The target was an HTH araC/xylS-type domain-containing protein from Mesorhizobium.

Target sequence, possibly a single domain of the protein: MERLFAAHVHMPPVRHYLRIGVAHAKRLIEGTSMPIIDIAMACGFLSPSHFAKCFRTFNGLSPQQCRATTPAWI

Starting binder, a 93-residue minibinder: MLDALVKLGRNVAEGRVGYNAIIAFGEIIEALESNERFEGASEADKKNSARKIRSYMNSALKRLERQDGDSAENRRKMEQIEIIIELADRILA

Backbone model:
Amino acid sequence: MERLFAAHVHMPPVRHYLRIGVAHAKRLIEGTSMPIIDIAMACGFLSPSHFAKCFRTFNGLSPQQCRATTPAWI
Amino acid sequence: MLDALVKLGRNVAEGRVGYNAIIAFGEIIEALESNERFEGASEADKKNSARKIRSYMNSALKRLERQDGDSAENRRKMEQIEIIIELADRILA
Repeated sequence: MERLFAAHVHMPPVRHYLRIGVAHAKRLIEGTSMPIIDIAMACGFLSPSHFAKCFRTFNGLSPQQCRATTPAWI
Repeated sequence: MLDALVKLGRNVAEGRVGYNAIIAFGEIIEALESNERFEGASEADKKNSARKIRSYMNSALKRLERQDGDSAENRRKMEQIEIIIELADRILA
């Protein structure tokens, strides 16, 4: 079933866009050693505090906690 | 925002990077190609950033090949990096 944007999703367009950015950020946090602030900016967030709030909203933990619980790559 | 993306490309080229992180980077570059995320950036700025990212991705390929080009993990990463180069080339076209 194809999902139409905004009008047929149970999520406002802005919130959907933030979810996509946070999903990208999560994978970058898990797969790089790049500073979290740089990751947030690469994913389209201008405010570190707003990013952290959004990240926690969608993932249930802070970006810092996410990095702390990620297994080492070695 | 474009500067942060170029910095991420450098991190991919110079640092240890997970497979899923490379995929996420490619998805962000695809959004740059389509203008979904970077409405305020000029086409010249987008092309300048794509050139730098392409250069970093080529460096990443060379480094992965030297380290262990035969490993299945490195081959998967290199395949995704090649996709990113193709995306960058489309932005530059």

All structures and outcomes described here are model predictions, and none was tested at the bench.

The first mutant, p.Leu5Trp + p.Arg16Val + p.Ala24Thr + p.Glu27His, came out far behind the starting design, the initial baseline, and could not be placed reliably on the target. In the binder's first helix, Leu5 had rested against target Ala42, and loop residue Arg16 had lain against target Trp73. In its second helix, Ala24 had fitted against target His24, Arg27 and Leu28, while Glu27 made a hydrogen bond to that histidine and a salt bridge to that arginine. Added bulk and the lost negative charge were both plausible causes.

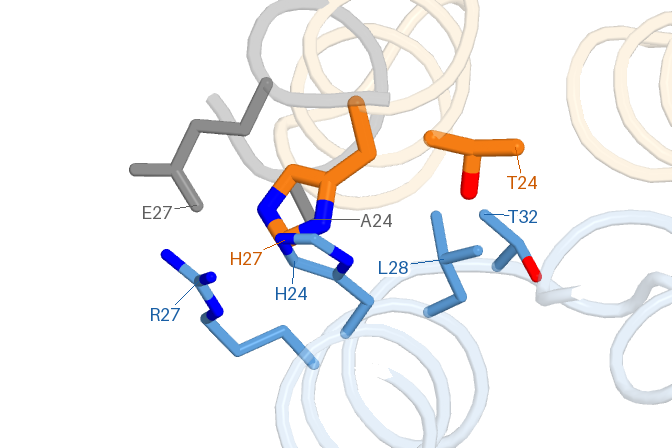
Binder substitutions p.Glu27His and p.Ala24Thr overlaid on the earlier pose, with old side chains in gray, new ones in orange, and target His24, Arg27, Leu28 and Thr32 in blue. Only one of the repeated predictions is pictured each time, with dashes for its possible hydrogen bonds; the text counts only contacts that most of the models share.

With p.Leu5His + p.Glu27Gln, the modelled interface deteriorated severely, and no dependable pose emerged. Glutamine could in principle still hydrogen-bond to target His24, but it lacked the charge for a salt bridge with target Arg27. Histidine also put a polar ring where leucine had covered target Ala42, so either substitution could have been responsible.

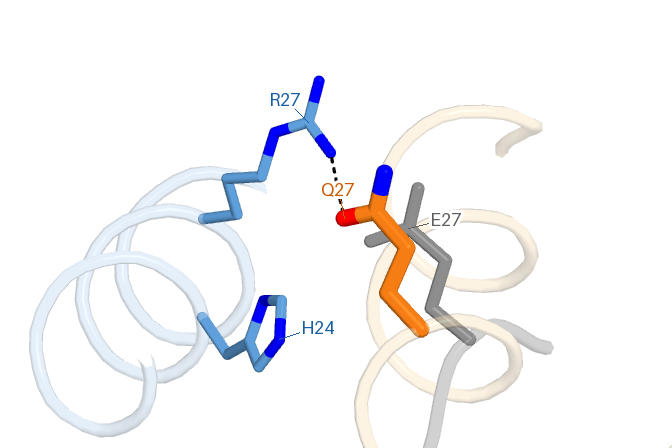
Binder p.Glu27Gln beside target His24 and Arg27.

The mutant p.Val17Leu + p.Arg37Gln was far inferior by the score, with no trustworthy placement. Both positions lay in binder loops. Val17 had only grazed target Gly31, Thr32 and Trp73, whereas Arg37 had lain against target Tyr17 and hydrogen-bonded to target His24 and the backbone of Cys43. A shorter glutamine might not have spanned those partners, although its effect was not separated from the leucine's.

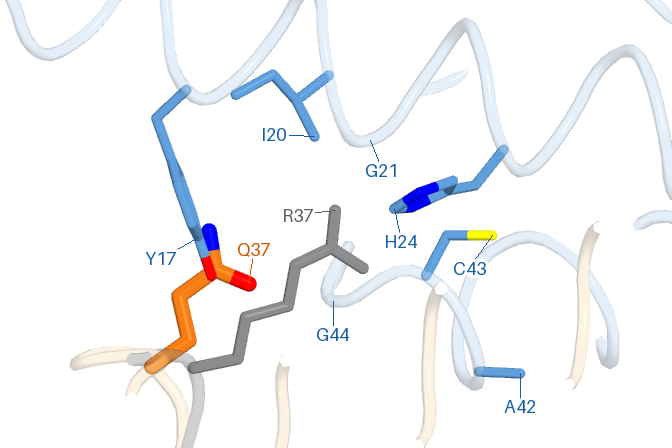
Binder p.Arg37Gln overlaid on the earlier pose, near target Tyr17, His24 and Cys43.

For p.Leu8Trp + p.Ile28Trp, predicted binding was greatly reduced, and the model could not settle on a complex. Binder Leu8, in the first helix, had sat against target Leu28 and Met34, and binder Ile28, in the second, against target His24. Both replacements were still hydrophobic, so the likelier difficulty was fitting two large, rigid indoles into space occupied by aliphatic side chains.

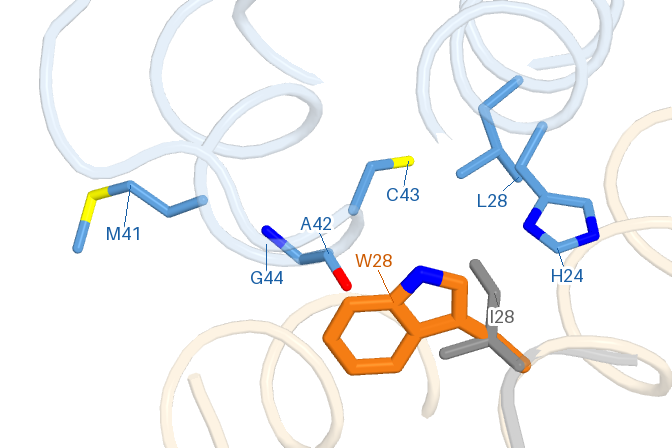
Binder p.Ile28Trp overlaid on the earlier pose, with target His24, Leu28, Ala42 and Cys43.

The pair p.Val17Leu + p.Phe25Tyr also fell far behind in the prediction and gave no credible pose. Binder Val17 had been marginal to the interface, and Phe25, in the second helix, had no consistent target contact, so the contacts did not explain the loss. Leu17 had now appeared in two poor mutants, but never alone.

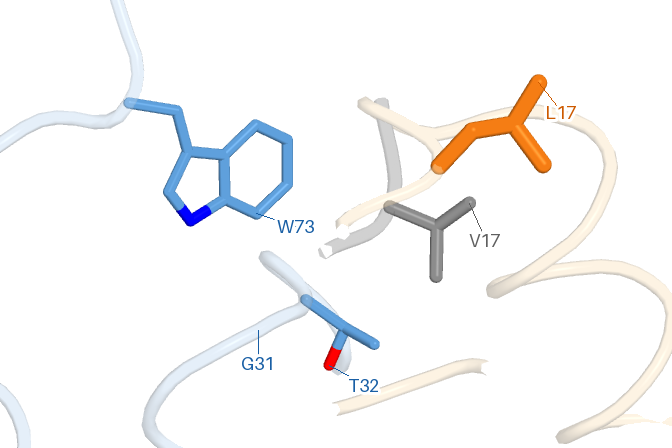
Binder p.Val17Leu overlaid on the earlier pose, beside target Gly31, Thr32 and Trp73.

Combining p.Ala21Pro + p.Ile23Leu was expected to reduce affinity sharply, and the binder's position became uncertain. Binder Ala21 had lain close against target Leu28 and Gly31, while Ile23 only brushed target Arg27. Proline adds a ring and removes a backbone hydrogen-bond donor, which may have disturbed this closely fitted part of the second helix.

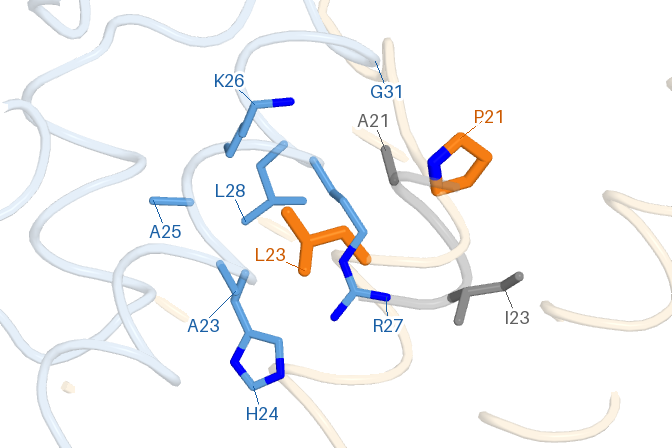
Binder p.Ile23Leu and p.Ala21Pro overlaid on the earlier pose, facing target Arg27, Leu28 and Gly31.

Under p.Ala4Ser + p.Val17Ile + p.Glu36Gln + p.Arg37Pro, the modelled interface deteriorated badly, leaving no reliable pose. Serine introduced a hydroxyl where binder Ala4 had met the nonpolar side chains of target Met41 and Ala42, and proline could not reproduce the hydrogen bonds of binder Arg37. Binder Val17 and Glu36 had made only glancing contacts, the latter with target Tyr17. No single substitution could be blamed.

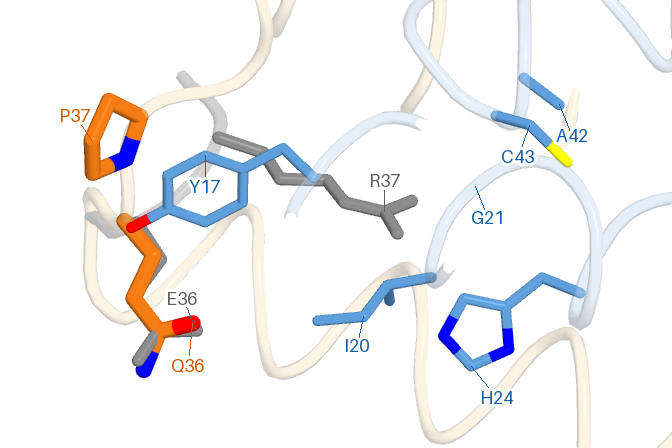
Binder p.Arg37Pro and p.Glu36Gln near target Tyr17, His24 and Cys43.

The mutant p.Asn11Tyr + p.Gly40Pro came out ahead in the prediction and became the baseline. Tyr11, in the binder's first helix, lay against target Met34 as the asparagine had, but offered an aromatic face, generally a good partner for methionine. Loop position 40 made no lasting target contact before or after, though proline may have stiffened the loop. Elsewhere, binder Met1, Val17 and Phe38 gained contacts with target Met41, Thr32 and Gly44, respectively, while binder Arg16 left target Trp73 and binder Ala24 left target Leu28. The benefit could not be divided between the two substitutions.

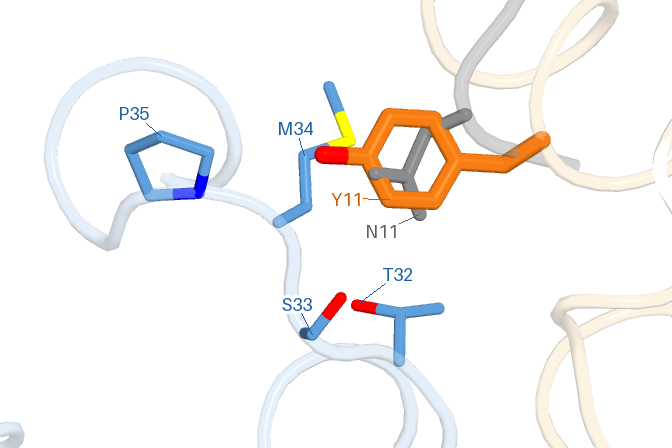
Binder p.Asn11Tyr beside target Thr32, Ser33, Met34 and Pro35.

On this baseline, p.Glu36Gln + p.Arg37Pro left predicted binding essentially unchanged, and was not kept. Both old binder residues had contacted target Tyr17, and Arg37 had also touched target Ile20 and hydrogen-bonded to His24. Neither replacement held a stable contact, and binder Met1 lost target Met41, but binder Phe38 picked up target Tyr17, perhaps in compensation. Arg37 was therefore dispensable here. This cast suspicion on Ser4 or Ile17 in the earlier mutant containing this pair, although the background had differed.

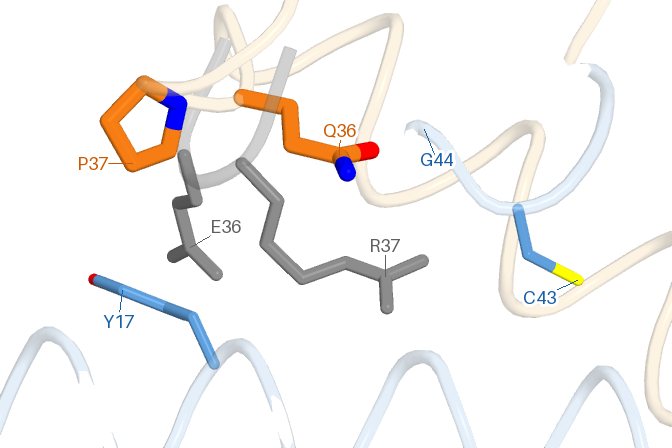
Binder p.Arg37Pro and p.Glu36Gln, with the old binder overlaid on the new pose, near target Tyr17, Cys43 and Gly44.

The single substitution p.Met1Ile was far inferior by the score. At the binder's N-terminus, methionine had lain against target Met41 and Ala42, whereas isoleucine contacted the target loop at Gly44 and Leu46. A flexible, unbranched chain may have suited this spot better than a β-branched one, but the shift in contacts hardly accounted for so large a loss.

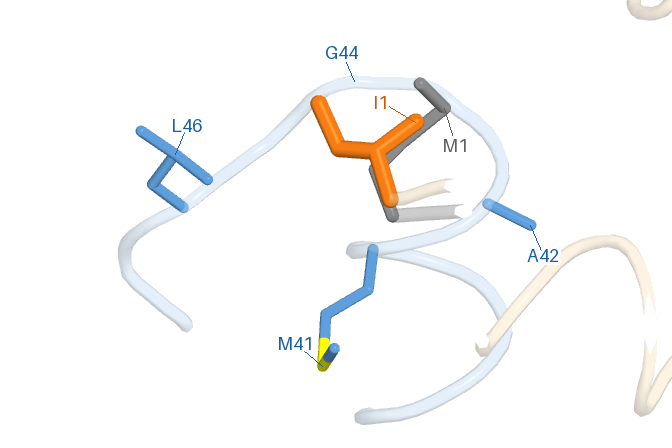
Binder p.Met1Ile among target Met41, Ala42, Gly44 and Leu46.

On its own, p.Leu8Tyr was expected to reduce affinity greatly, and the complex could no longer be modelled with confidence. The binder's leucine had fitted against the hydrophobic pair of target Leu28 and Met34. Together with the earlier mutant containing Trp8, this suggested that the site had little room for an aromatic ring, and tyrosine's hydroxyl may have added a desolvation cost.

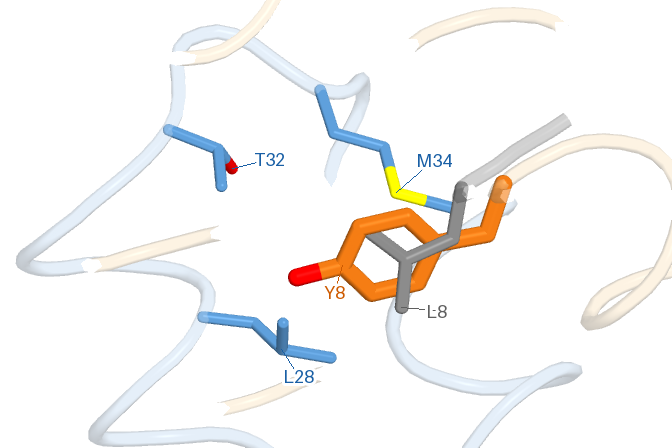
Binder p.Leu8Tyr beside target Leu28, Thr32 and Met34.

With p.Tyr11Asn + p.Glu27Ala, predicted binding was strongly reduced. The restored binder Asn11 still touched target Met34, but Ala27 merely skimmed target His24, losing the hydrogen bond to it and the salt bridge to target Arg27. Binder Ala24 regained target Leu28, while binder Met1, Arg37 and Phe38 lost their links to target Met41, His24 and Gly44, respectively. The missing carboxylate was a reasonable suspect, though the simultaneous removal of tyrosine prevented a clean assignment.

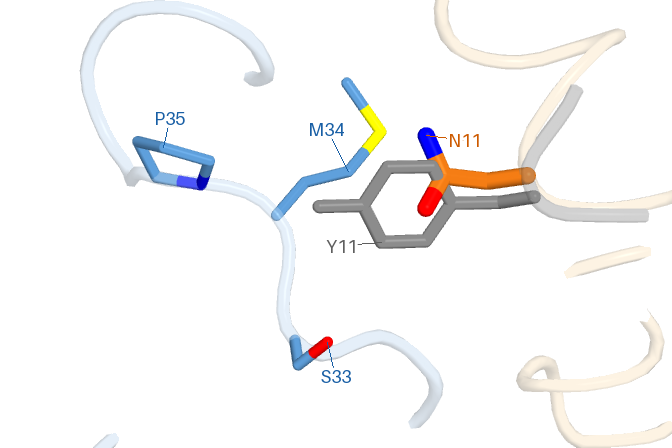
Binder p.Tyr11Asn next to target Ser33, Met34 and Pro35.

Introducing p.Ala24His alone made the modelled interface deteriorate drastically, with no convincing pose remaining. The binder's alanine had sat against target Arg27, and in the starting design against target His24 and Leu28 too. A methyl group so close to the target helix probably left no space for an imidazole, a reading also consistent with the earlier Thr24 mutant.

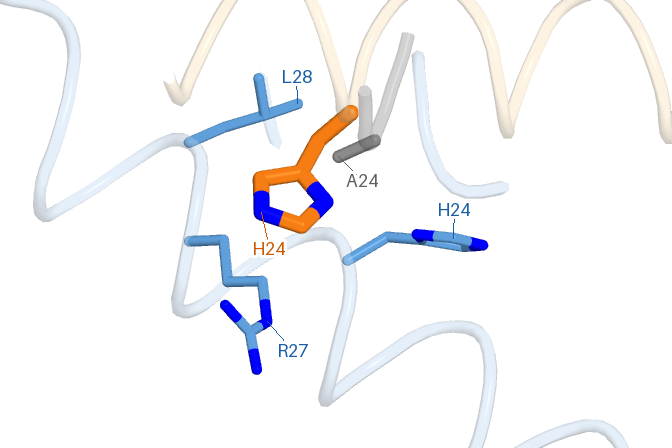
Binder p.Ala24His facing target His24, Arg27 and Leu28.

The combination p.Lys7Asn + p.Ala24Tyr + p.Ile28Leu + p.Glu36Phe finished far behind in the prediction, without a well-defined complex. Asparagine could not replace the salt bridge from Lys7, in the binder's first helix, to target Asp38. The side chains facing target His24 and Tyr17, at binder positions 28 and 36, changed as well. Given the histidine result, tyrosine at binder position 24 might have been enough to cause the loss.

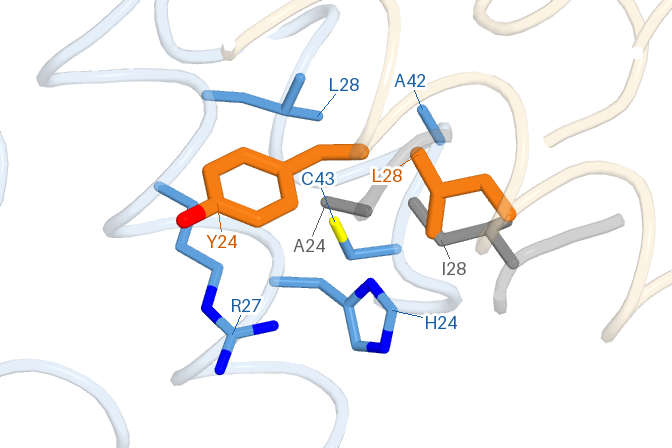
Binder p.Ile28Leu and p.Ala24Tyr near target His24, Arg27 and Leu28.

For p.Met1Leu + p.Ala24Val + p.Glu36Asp + p.Phe38Tyr, predicted binding was again much reduced, and no pose was secure. Binder Met1 had contacted target Met41 and Ala42, Glu36 had contacted target Tyr17, and Phe38 had lain over target Cys43 and Gly44. Each substitution was fairly conservative, but two fell at positions already shown to be sensitive. Even valine may have been too large beside target Arg27, though this was not isolated.

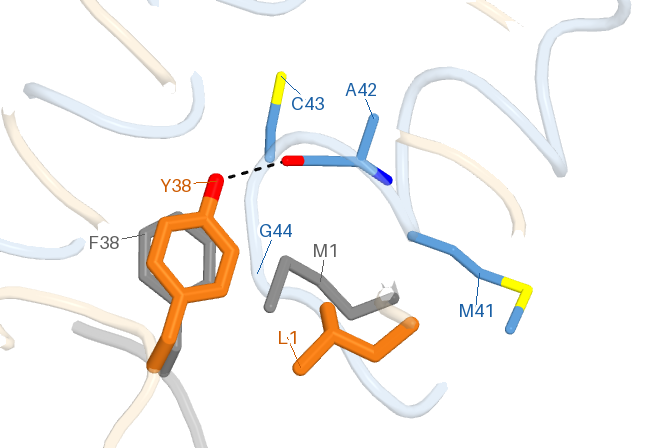
Binder p.Phe38Tyr and p.Met1Leu with target Met41, Ala42, Cys43 and Gly44.

The substitution p.Glu39Gln scored about level with the baseline and was not carried forward. Both glutamate and glutamine at this binder loop position made only slight contact with target Leu46. The charge apparently mattered little, as would be expected for a peripheral residue with no salt-bridge partner on the target.

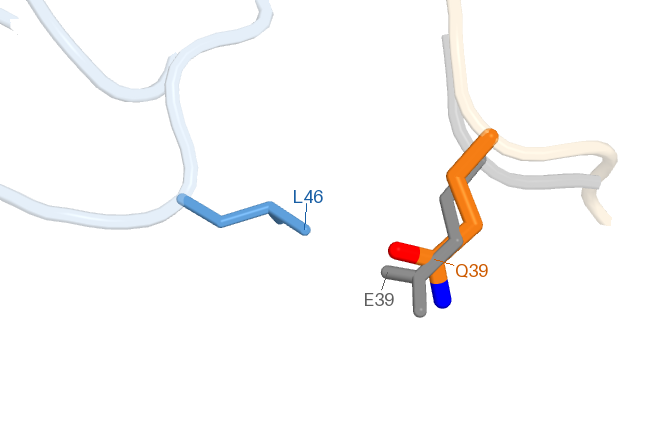
Binder p.Glu39Gln near target Leu46.

The mutant p.Lys7Ile + p.Tyr11Phe + p.Ala21Gln + p.Arg37Leu proved far inferior by the score and had no reliable placement. It removed the binder's charged partner for target Asp38, the hydroxyl of the ring beside target Met34, and the arginine that hydrogen-bonded to target His24. It also put a long polar side chain where binder Ala21 had approached target Leu28 and Gly31. Since Arg37 had been replaceable, the lost salt bridge and crowding at position 21 seemed the likelier causes.

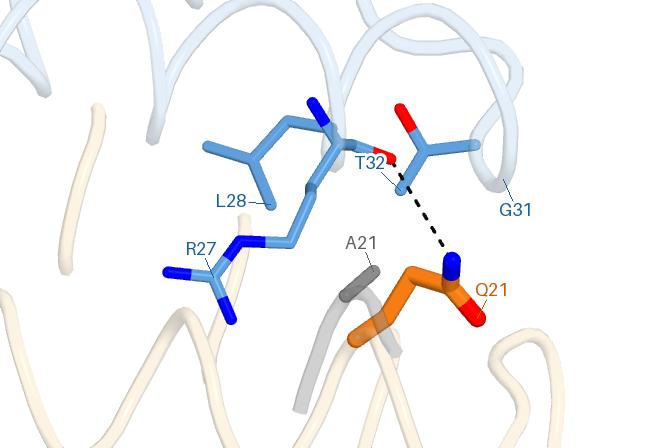
Binder p.Ala21Gln facing target Arg27, Leu28, Gly31 and Thr32.

With p.Gly18Asn, the modelled interface improved, and this mutant became the baseline. In the loop preceding the binder's second helix, Gly18 had formed a backbone-to-backbone hydrogen bond with target Gly31. Asparagine preserved that bond and added close contact with the same residue. Binder Ala24 also regained target Leu28, while binder Met1 lost target Met41. Asparagine tolerates many backbone conformations favored by glycine, so it plausibly added surface without upsetting the turn.

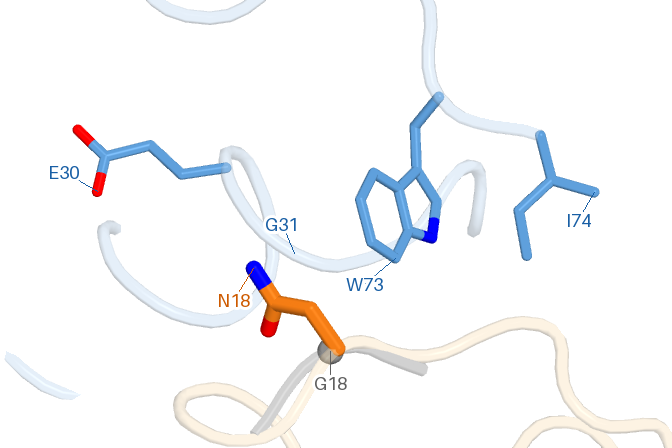
Binder p.Gly18Asn beside target Glu30, Gly31, Trp73 and Ile74.

The set p.Asn20Gln + p.Arg37Pro + p.Phe38Pro + p.Glu39His was expected to enhance affinity, and it replaced the baseline. Binder Pro37 kept the contact with target Tyr17 but gave up the arginine's hydrogen bond to the backbone of target Cys43. Pro38 reached target Met11, whereas Phe38 had by then had no persistent contact. Binder position 20 still only skirted target Arg27, and position 39 stayed clear of the target. Binder Met1 gained target Leu46, and binder Ala24 gained target His24. Adjacent prolines may have preorganized the loop while offering nonpolar surface, but no substitution could be credited individually.

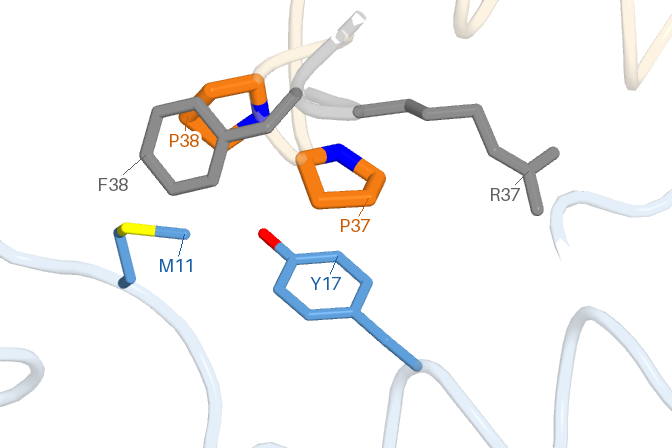
Binder p.Arg37Pro and p.Phe38Pro, with the old binder overlaid on the new pose, beside target Met11 and Tyr17.

That mutant was the best overall, far ahead of the starting design in the prediction and with a confidently modelled interface. It carried p.Asn11Tyr + p.Gly18Asn + p.Asn20Gln + p.Arg37Pro + p.Phe38Pro + p.Glu39His + p.Gly40Pro.

Final binder sequence: MLDALVKLGRYVAEGRVNYQAIIAFGEIIEALESNEPPHPASEADKKNSARKIRSYMNSALKRLERQDGDSAENRRKMEQIEIIIELADRILA

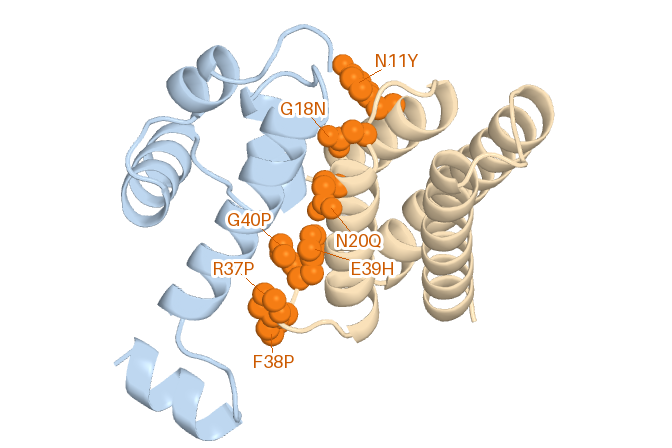
The whole final complex, with the target in pale blue, the binder in pale orange, and side chains that differ from the start as orange spheres.

The predictions favored a binder that kept its compact helical contacts and gained at their edges. In the first helix, that meant Ala4 and Leu5 against target Met41 and Ala42, and aliphatic Leu8 against target Leu28 and Met34, with methionine preferred to isoleucine at the N-terminus. In the second, it meant small residues at 21 and 24, close to the target helix running from His24 to Gly31, and Ile28 against target His24. The favored designs all retained Lys7 opposite target Asp38 and Glu27 opposite target His24 and Arg27, although neither charge was tested alone.

At the edges, the clearest preference was for binder Asn18, which touched target Gly31 while keeping the backbone hydrogen bond. Binder Tyr11 on target Met34, and a proline-rich loop in which Glu36, Pro37 and Pro38 met target Tyr17 and Met11, were favored as parts of combinations. The predictions argued most directly against an aromatic ring at binder position 8, added bulk at 24 and isoleucine at 1, and more tentatively against enlarging Ala21 or giving up either salt bridge.